# Tuning a nanobody against a DUF1844 domain-containing protein

The target, a DUF1844 domain-containing protein from Alphaproteobacteria: MSPDSSNEPVDVRLTADEALVLFDLLSRWTEGADVARPTPEMFETSAEPIALVGLLSQLQKQLVAPFERDFAEQVDRARARLMASYGEDFQLGA

The starting binder, a nanobody: QVQLVESGGGLVQAGGSLRLSCAASGRTFGKGYMGWFRQAPGKERDIVAAISFLDDVTYYADSVKGRFTISRDNAKNTVYLQMNSLKPEDTAVYYCNAFSPRSPYSPGGDSWGQGTQVTVSS

Predicted complex (target, then binder):
């Protein structure tokens, strides 16, 4: 049986810096200990965090950096490069 | 906190196999991964293999790809490392850890366990 066409995969291209920063963010949000994460009120439905977990799963399958000794430093450098390009005071909706 | 106990090490001839076990007690929730690390004399502890709790995504160091397989049994809260085609270079104390990507070398419990010695003779 062919899958529903609405379920066909969509390819998304991220830069290496974007992928690292997103992976780090989503990993922190899905861990249960002492981590600030969006409250349920920030989402209109549970479909949104479900989609975010799907993105994390795809990033986990493609990235090897999370298992490298210097991963935290790689994330910090990726953050610095993005902020240098877009500004440290960048805010969604501003 | 989680307590992790490694077992299954031993002395084996090159080309042989061993299966390591990591029994977890306590909570492993709140960590994204479990994995195996090894430390040879005079070397730093290095990651060997890891498995994510999300979708069982696996990682292997280049030196062990194709020879080692990590797996887990959620019913027993246990992680395994099947080690095939062992080489003298695999000789080390093997440790298990539950960790987050930012800090894989920080023990998930209060400290690292005692580990399990694997010795591969030529």
């Amino acid at each position: 049986m062919s899958p529903d066409s609405s379920n066909e995969p969509v390819d998304v291209r991220l830069t290496a810096d974007e992928a690292l920063v997103l992976f780090d963010l989503l990993s922190r949000w899905t861990e249960g200990a002492d981590v600030a994460r969006p409250t349920p009120e920030m989402f209109e439905t549970s479909a949104e965090p479900i989609a975010l977990v799907g993105l994390l799963s795809q990033l986990q399958k493609q990235l090897v950096a999370p298992f490298e000794r210097d991963f935290a430093e790689q994330v910090d450098r990726a953050r610095a490069r993005l902020m240098a390009s877009y500004g440290e005071d960048f805010q969604l909706g501003a | 906190q989680v307590q992790l106990v490694e077992s299954g090490g031993g002395l084996v001839q090159a080309g042989g196999s061993l299966r390591l076990s990591c029994a977890a007690s306590g909570r492993t929730f709140g960590k994204g991964y479990m994995g195996w690390f090894r430390q040879a004399p005079g070397k730093e502890r290095d990651i060997v293999a890891a498995i994510s709790f999300l979708d069982d995504v696996t990682y292997y160091a280049d030196s062990v790809k194709g020879r080692f397989t990590i797996s887990r049994d959620n019913a027993k809260n246990t992680v395994y490392l099947q080690m095939n085609s062992l080489k003298p270079e695999d000789t080390a104390v093997y440790y298990c850890n539950a960790f987050s990507p930012r800090s894989p070398y920080s023990p998930g419990g209060d400290s690292w366990g005692q580990g399990t010695q694997v010795t591969v003779s030529s």

The site was mostly helical. It offered the target's aromatic F23, F67 and F71, acidic D24 and E31, a stretch from V53 to K61, and R69 on a loop. The nanobody met it with all three CDR loops and part of its framework.

Every structure and outcome here was computed, and none was measured. Residues are numbered sequentially along each chain, without an antibody numbering scheme. Each step changed the running best, initially the starting nanobody, and was compared with it.

## Step 1: L54T

L54T was predicted to weaken binding. In CDR2, leucine had rested against target V53, L56 and S57, and with threonine no reliable pose emerged. A shorter, more polar side chain probably covered this largely hydrophobic patch poorly.

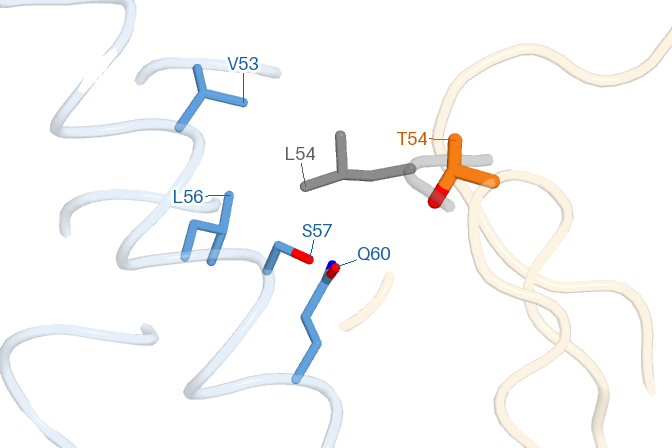
L54T beside target V53, L56, S57 and Q60, with the old side chain gray, the new one orange and target residues blue. Only one of the repeated predictions is pictured each time, with dashes for its possible hydrogen bonds; the text goes by what most predictions agree on, which may be fewer bonds.

## Step 2: L54F, P101T and R102E

Together, L54F, P101T and R102E were expected to reduce affinity sharply. The binder's L54 had touched the V53 patch, P101 had met target F23 and F71, and R102 had formed salt bridges with target D24 and D76. The variant could not be placed confidently. Charge reversal beside those aspartates was a plausible cause, though no single change could be blamed.

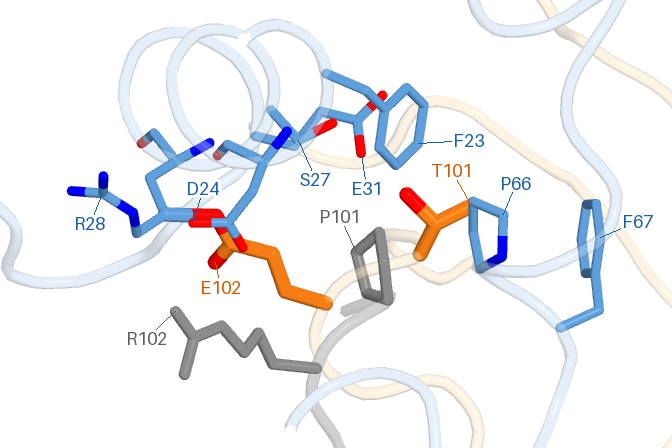
R102E and P101T with target F23, D24, E31 and neighbors.

## Step 3: Y33H

Y33H, in CDR1, was predicted to be damaging. Histidine kept tyrosine's hydrogen bond to target Q60 but lost contact with target F67, perhaps because its smaller ring fell short. The starting design remained the running best.

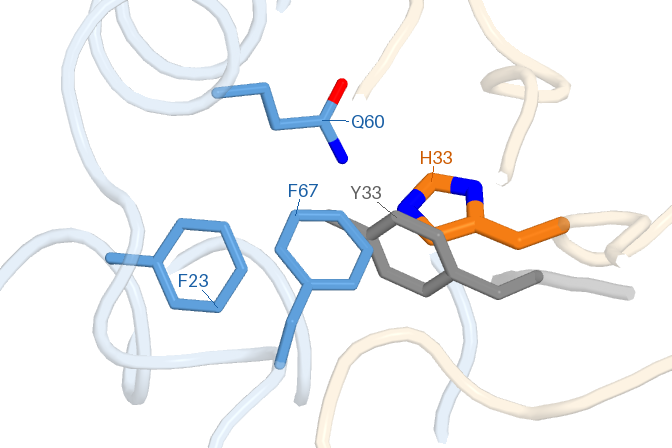
Y33H with target F23, Q60 and F67.

## Step 4: V57T

V57T was expected to enhance affinity and was carried forward. Like valine, this CDR2 threonine lay against target Q60 and K61, while the binder's S52 and D55 gained hydrogen bonds to Q60. A similar shape bearing a hydroxyl may have suited these polar surroundings better.

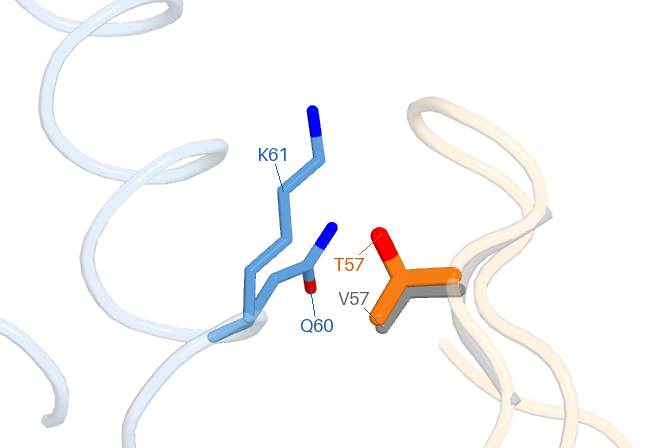
V57T with target Q60 and K61.

## Step 5: P101S

P101S was predicted to strengthen binding, so it joined the running best. In CDR3, proline had touched target F23, P66 and F71. Serine kept only F23 of these, but hydrogen-bonded to target E31 through both side chain and backbone. Proline lacks a hydroxyl and a backbone NH, so supplying these donors probably outweighed the lost packing.

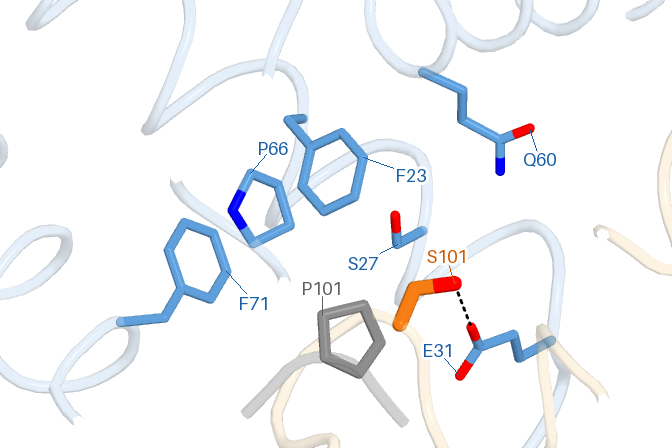
P101S with target F23, E31, F71 and neighbors.

## Step 6: L54M

A large drop in affinity was expected from L54M. Methionine still reached target V53, L56 and S57, but lost leucine's contact with Q60, and the binder's D55 lost a salt bridge to target K61. Hydrophobicity alone seemed insufficient, and leucine's branched shape may have mattered.

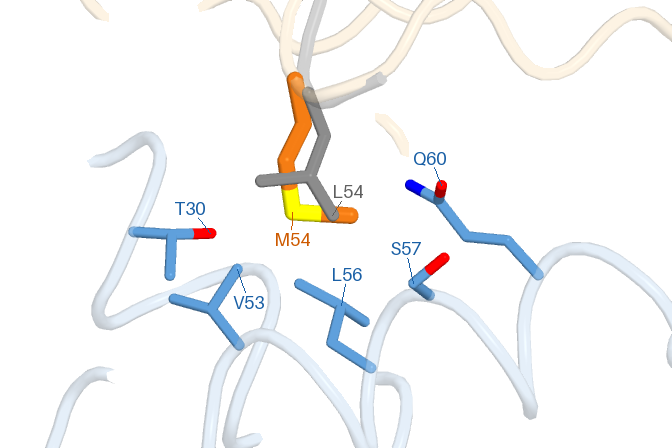
L54M with target V53, L56, S57, Q60 and T30.

## Step 7: Y33H, S100N and R102N

The combination of Y33H, S100N and R102N was predicted to be advantageous, and all three were kept. H33 lay against target Q60 and F67, where tyrosine had by then touched only F67. N100 merely grazed target E31, giving up serine's hydrogen bond.

N102 replaced arginine's salt bridge to target D24 with a hydrogen bond and touched target F71. It also removed a positive charge near target R28 and R79. That relief may have helped, but this step could not apportion the credit.

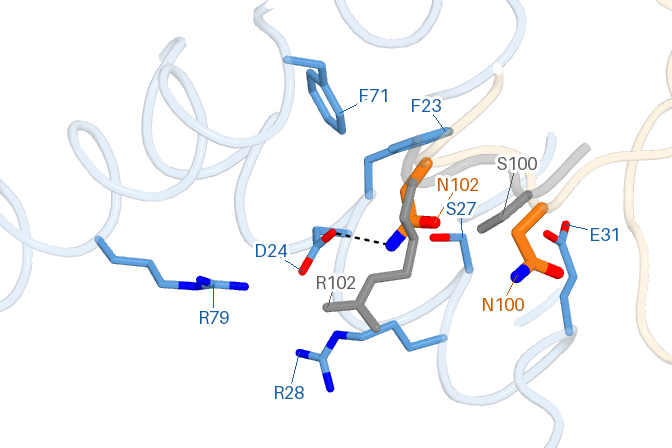
R102N and S100N with target D24, R28, E31, R79 and neighbors.

## Step 8: H33Y

Restoring tyrosine with H33Y was predicted to weaken binding, so histidine stayed. Both rings touched target Q60 and F67, and the nearby polar contacts were reshuffled without offering a clear explanation. Since step 3 had favored tyrosine, the preference here apparently depended on the rest of the binder.

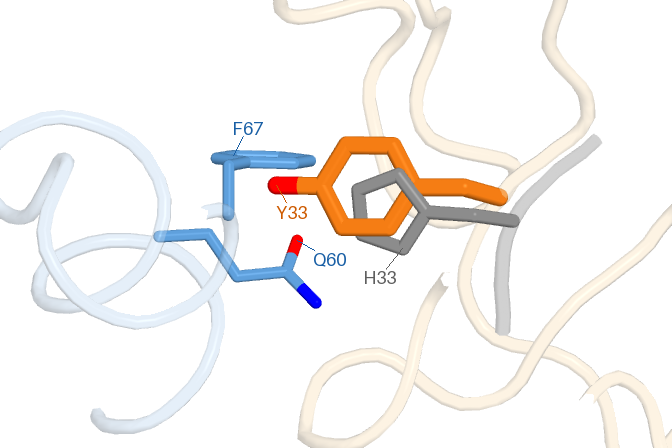
H33Y with target Q60 and F67.

## Step 9: N102E

N102E was predicted to be highly damaging. Asparagine had hydrogen-bonded to target D24 and touched F71, whereas glutamate left the pose uncertain. Repulsion from D24 was the likely reason, consistent with step 2.

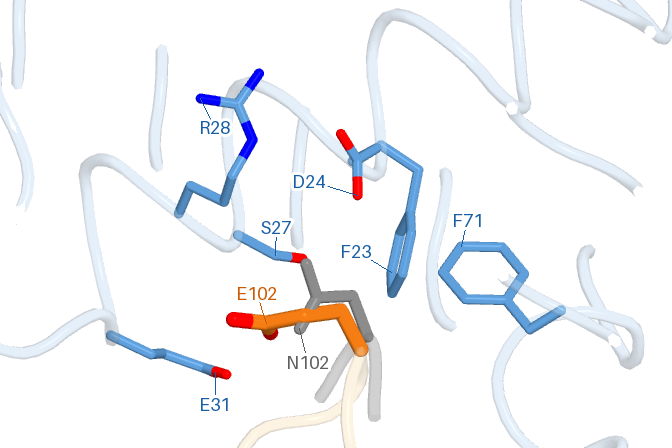
N102E with target D24, F71 and neighbors.

## Step 10: S101I

S101I was expected to reduce affinity greatly. Serine's hydrogen bonds had tied CDR3 to target E31, and no dependable pose was found with isoleucine. It lacked the hydroxyl and was probably too bulky.

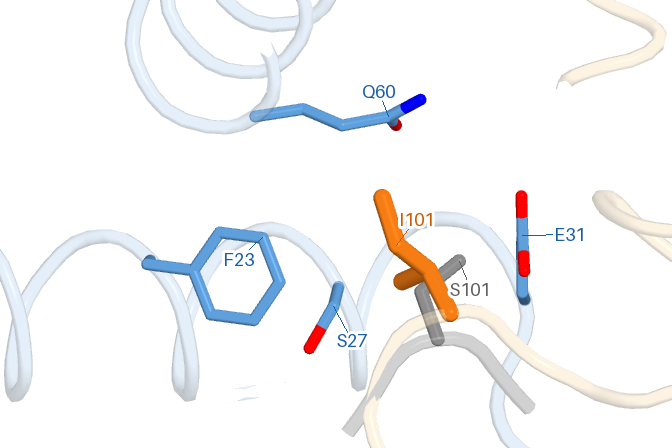
S101I with target F23, S27, E31 and Q60.

## Step 11: G30R

G30R was predicted to be tolerated, with no clear gain, and was not kept. This CDR1 glycine had only brushed target E31 and G32. Arginine came close to the like-charged target R37 and formed no salt bridge, suggesting a peripheral position.

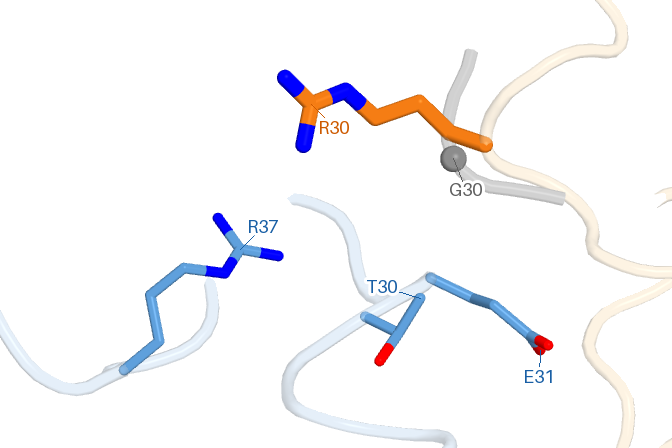
G30R with target T30, E31 and R37.

## Step 12: Y59A

Y59A, in CDR2, was predicted to weaken binding substantially. Alanine still touched target F67, but a methyl group presumably covered far less of it than an aromatic ring had. The binder's D55 also lost its hydrogen bond to target Q60.

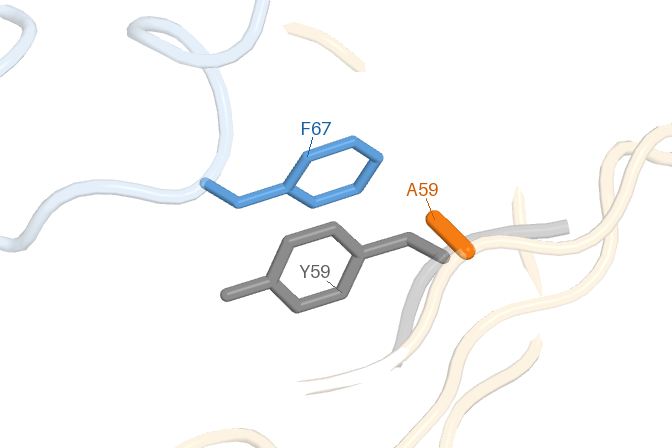
Y59A with target F67.

## Step 13: F99M

With F99M, affinity was expected to fall steeply. The CDR3 phenylalanine had leaned on target F67, and methionine gave no trustworthy pose. A flexible chain was probably a poor substitute for a flat, rigid ring.

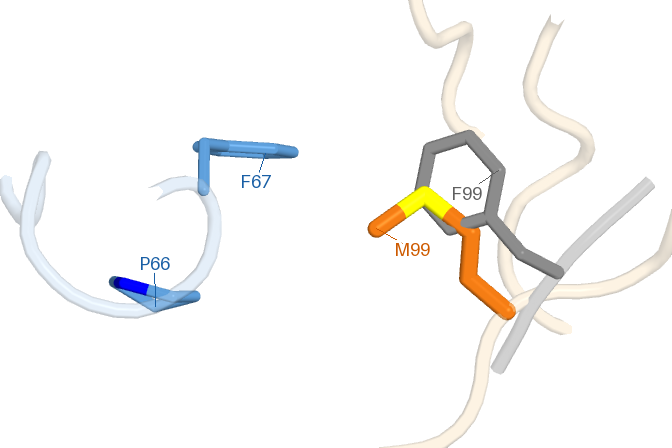
F99M with target P66 and F67.

## Step 14: Y105L

Y105L was predicted to be very damaging. Like the CDR3 tyrosine, leucine contacted target R69, but the backbone hydrogen bond from framework R45 to R69 disappeared. The aromatic ring may have held that arginine in place, as leucine could not.

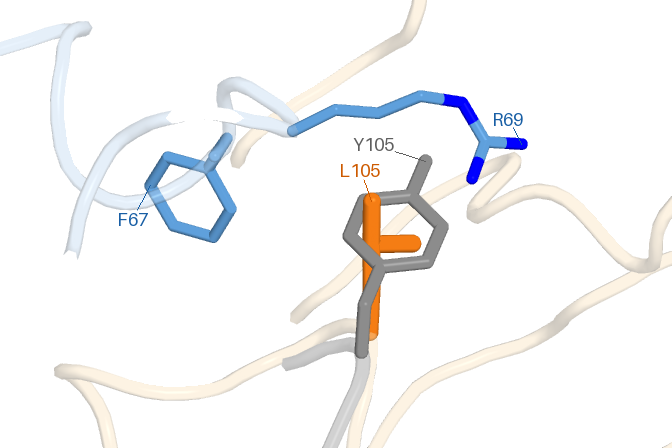
Y105L with target F67 and R69.

## Step 15: S101E

S101E was expected to reduce affinity markedly, and it yielded no convincing pose. Where serine had donated hydrogen bonds to target E31, glutamate would have set one carboxylate against another, probably with crowding too.

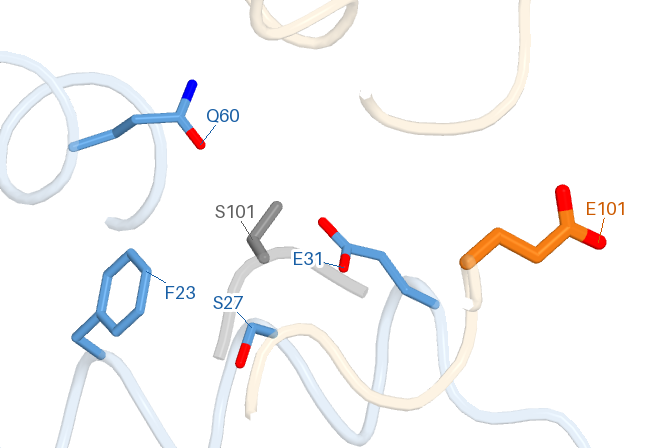
S101E laid onto the earlier pose, with target F23, S27, E31 and Q60.

## Step 16: D55N

D55N was predicted to enhance affinity and became part of the running best. In CDR2, aspartate had hydrogen-bonded to target S57 and Q60. Asparagine gave up Q60, but bonded to both the side chain and backbone of S57 and rested on target K61. The binder's S101 picked up a hydrogen bond to Q60. Unlike a carboxylate, an amide can donate to a backbone carbonyl, which may explain the gain.

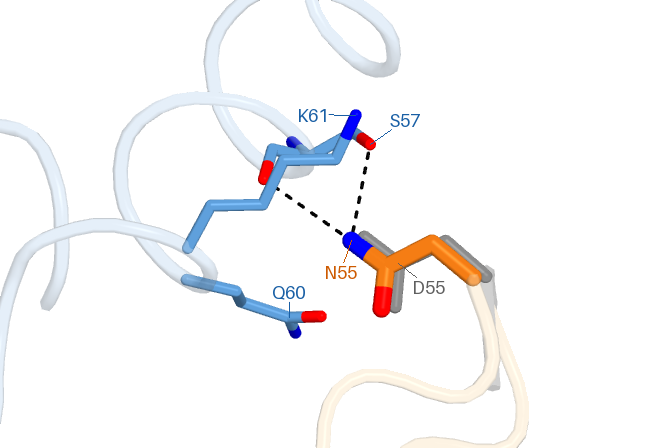
D55N with target S57, Q60 and K61.

## Step 17: F99P

F99P was predicted to weaken binding severely, leaving no credible pose. Proline removed the aromatic partner of target F67, as methionine had, and may also have distorted CDR3.

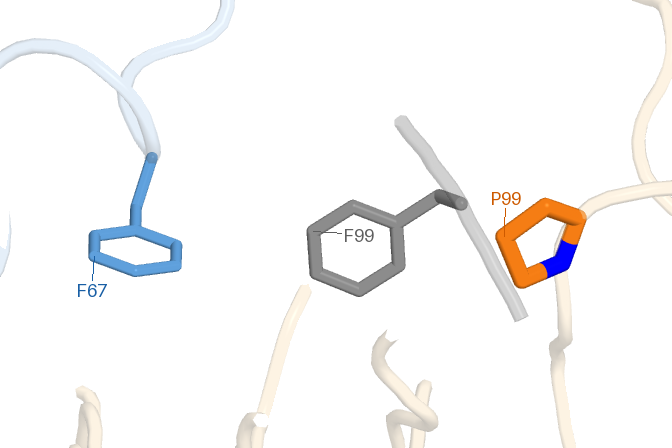
F99P laid onto the earlier pose, with target F67.

## Step 18: G32E

The CDR1 change G32E was predicted to be strongly damaging. Glycine had scarcely reached target E31, while glutamate pressed against it and added a backbone hydrogen bond. The extra contact did not explain the loss, but neighboring negative charges or reduced backbone freedom might have.

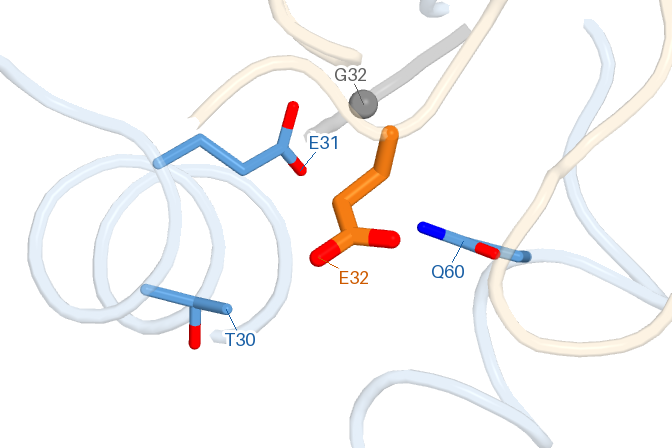
The binder's G32E with target T30, E31 and Q60.

## Step 19: Y59F

Y59F was expected to leave affinity about unchanged and was not adopted. Phenylalanine kept the contact with target F67 and lost the one with V64. Taken with Y59A, this suggested that the ring mattered and the hydroxyl was dispensable.

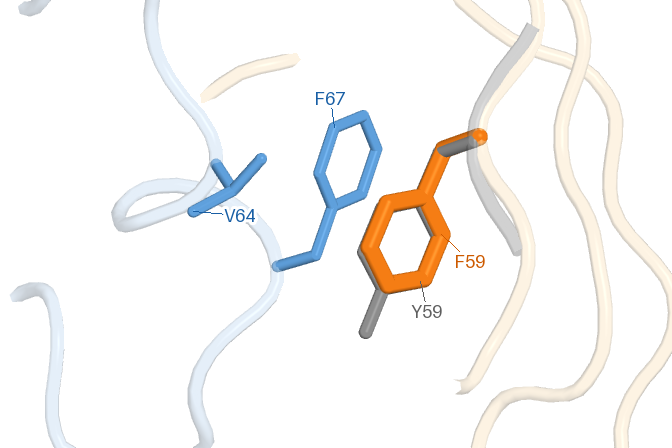
Y59F with target V64 and F67.

## The final design

The best design overall came from step 16: QVQLVESGGGLVQAGGSLRLSCAASGRTFGKGHMGWFRQAPGKERDIVAAISFLNDTTYYADSVKGRFTISRDNAKNTVYLQMNSLKPEDTAVYYCNAFNSNSPYSPGGDSWGQGTQVTVSS

It carried Y33H, D55N, V57T, S100N, P101S and R102N. It was predicted to bind far more strongly than the start, with a confidently modelled interface.

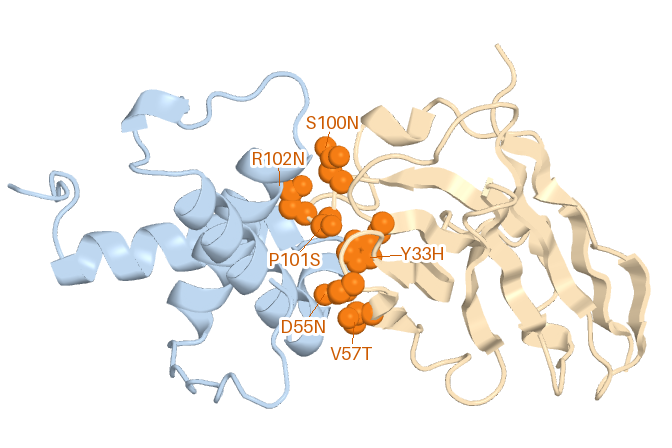
The final complex, with the target pale blue, the binder pale orange and changed side chains as orange spheres.

## What this target wants

The predictions favored aromatic rings at binder positions 59 and 99, around target F67, and tyrosine at 105 against target R69. Framework E44, R45 and D46 also held R69, though they were never varied. Leucine was the preferred fit at 54, on the target's V53 and L56 patch.

Elsewhere, the models favored compact, neutral polar side chains: N55 and T57 along target S57 to K61, S101 at target E31, and N102 at target D24. Histidine was preferred at 33 only in the later design, and neither N100 nor the switch from arginine to N102 was tested alone.

The predictions argued against trimming or replacing the rings at 59, 99 and 105 with nonaromatic residues, adding bulk at 101, and placing glutamate at binder positions 32, 101 or 102, beside the target's own acidic residues.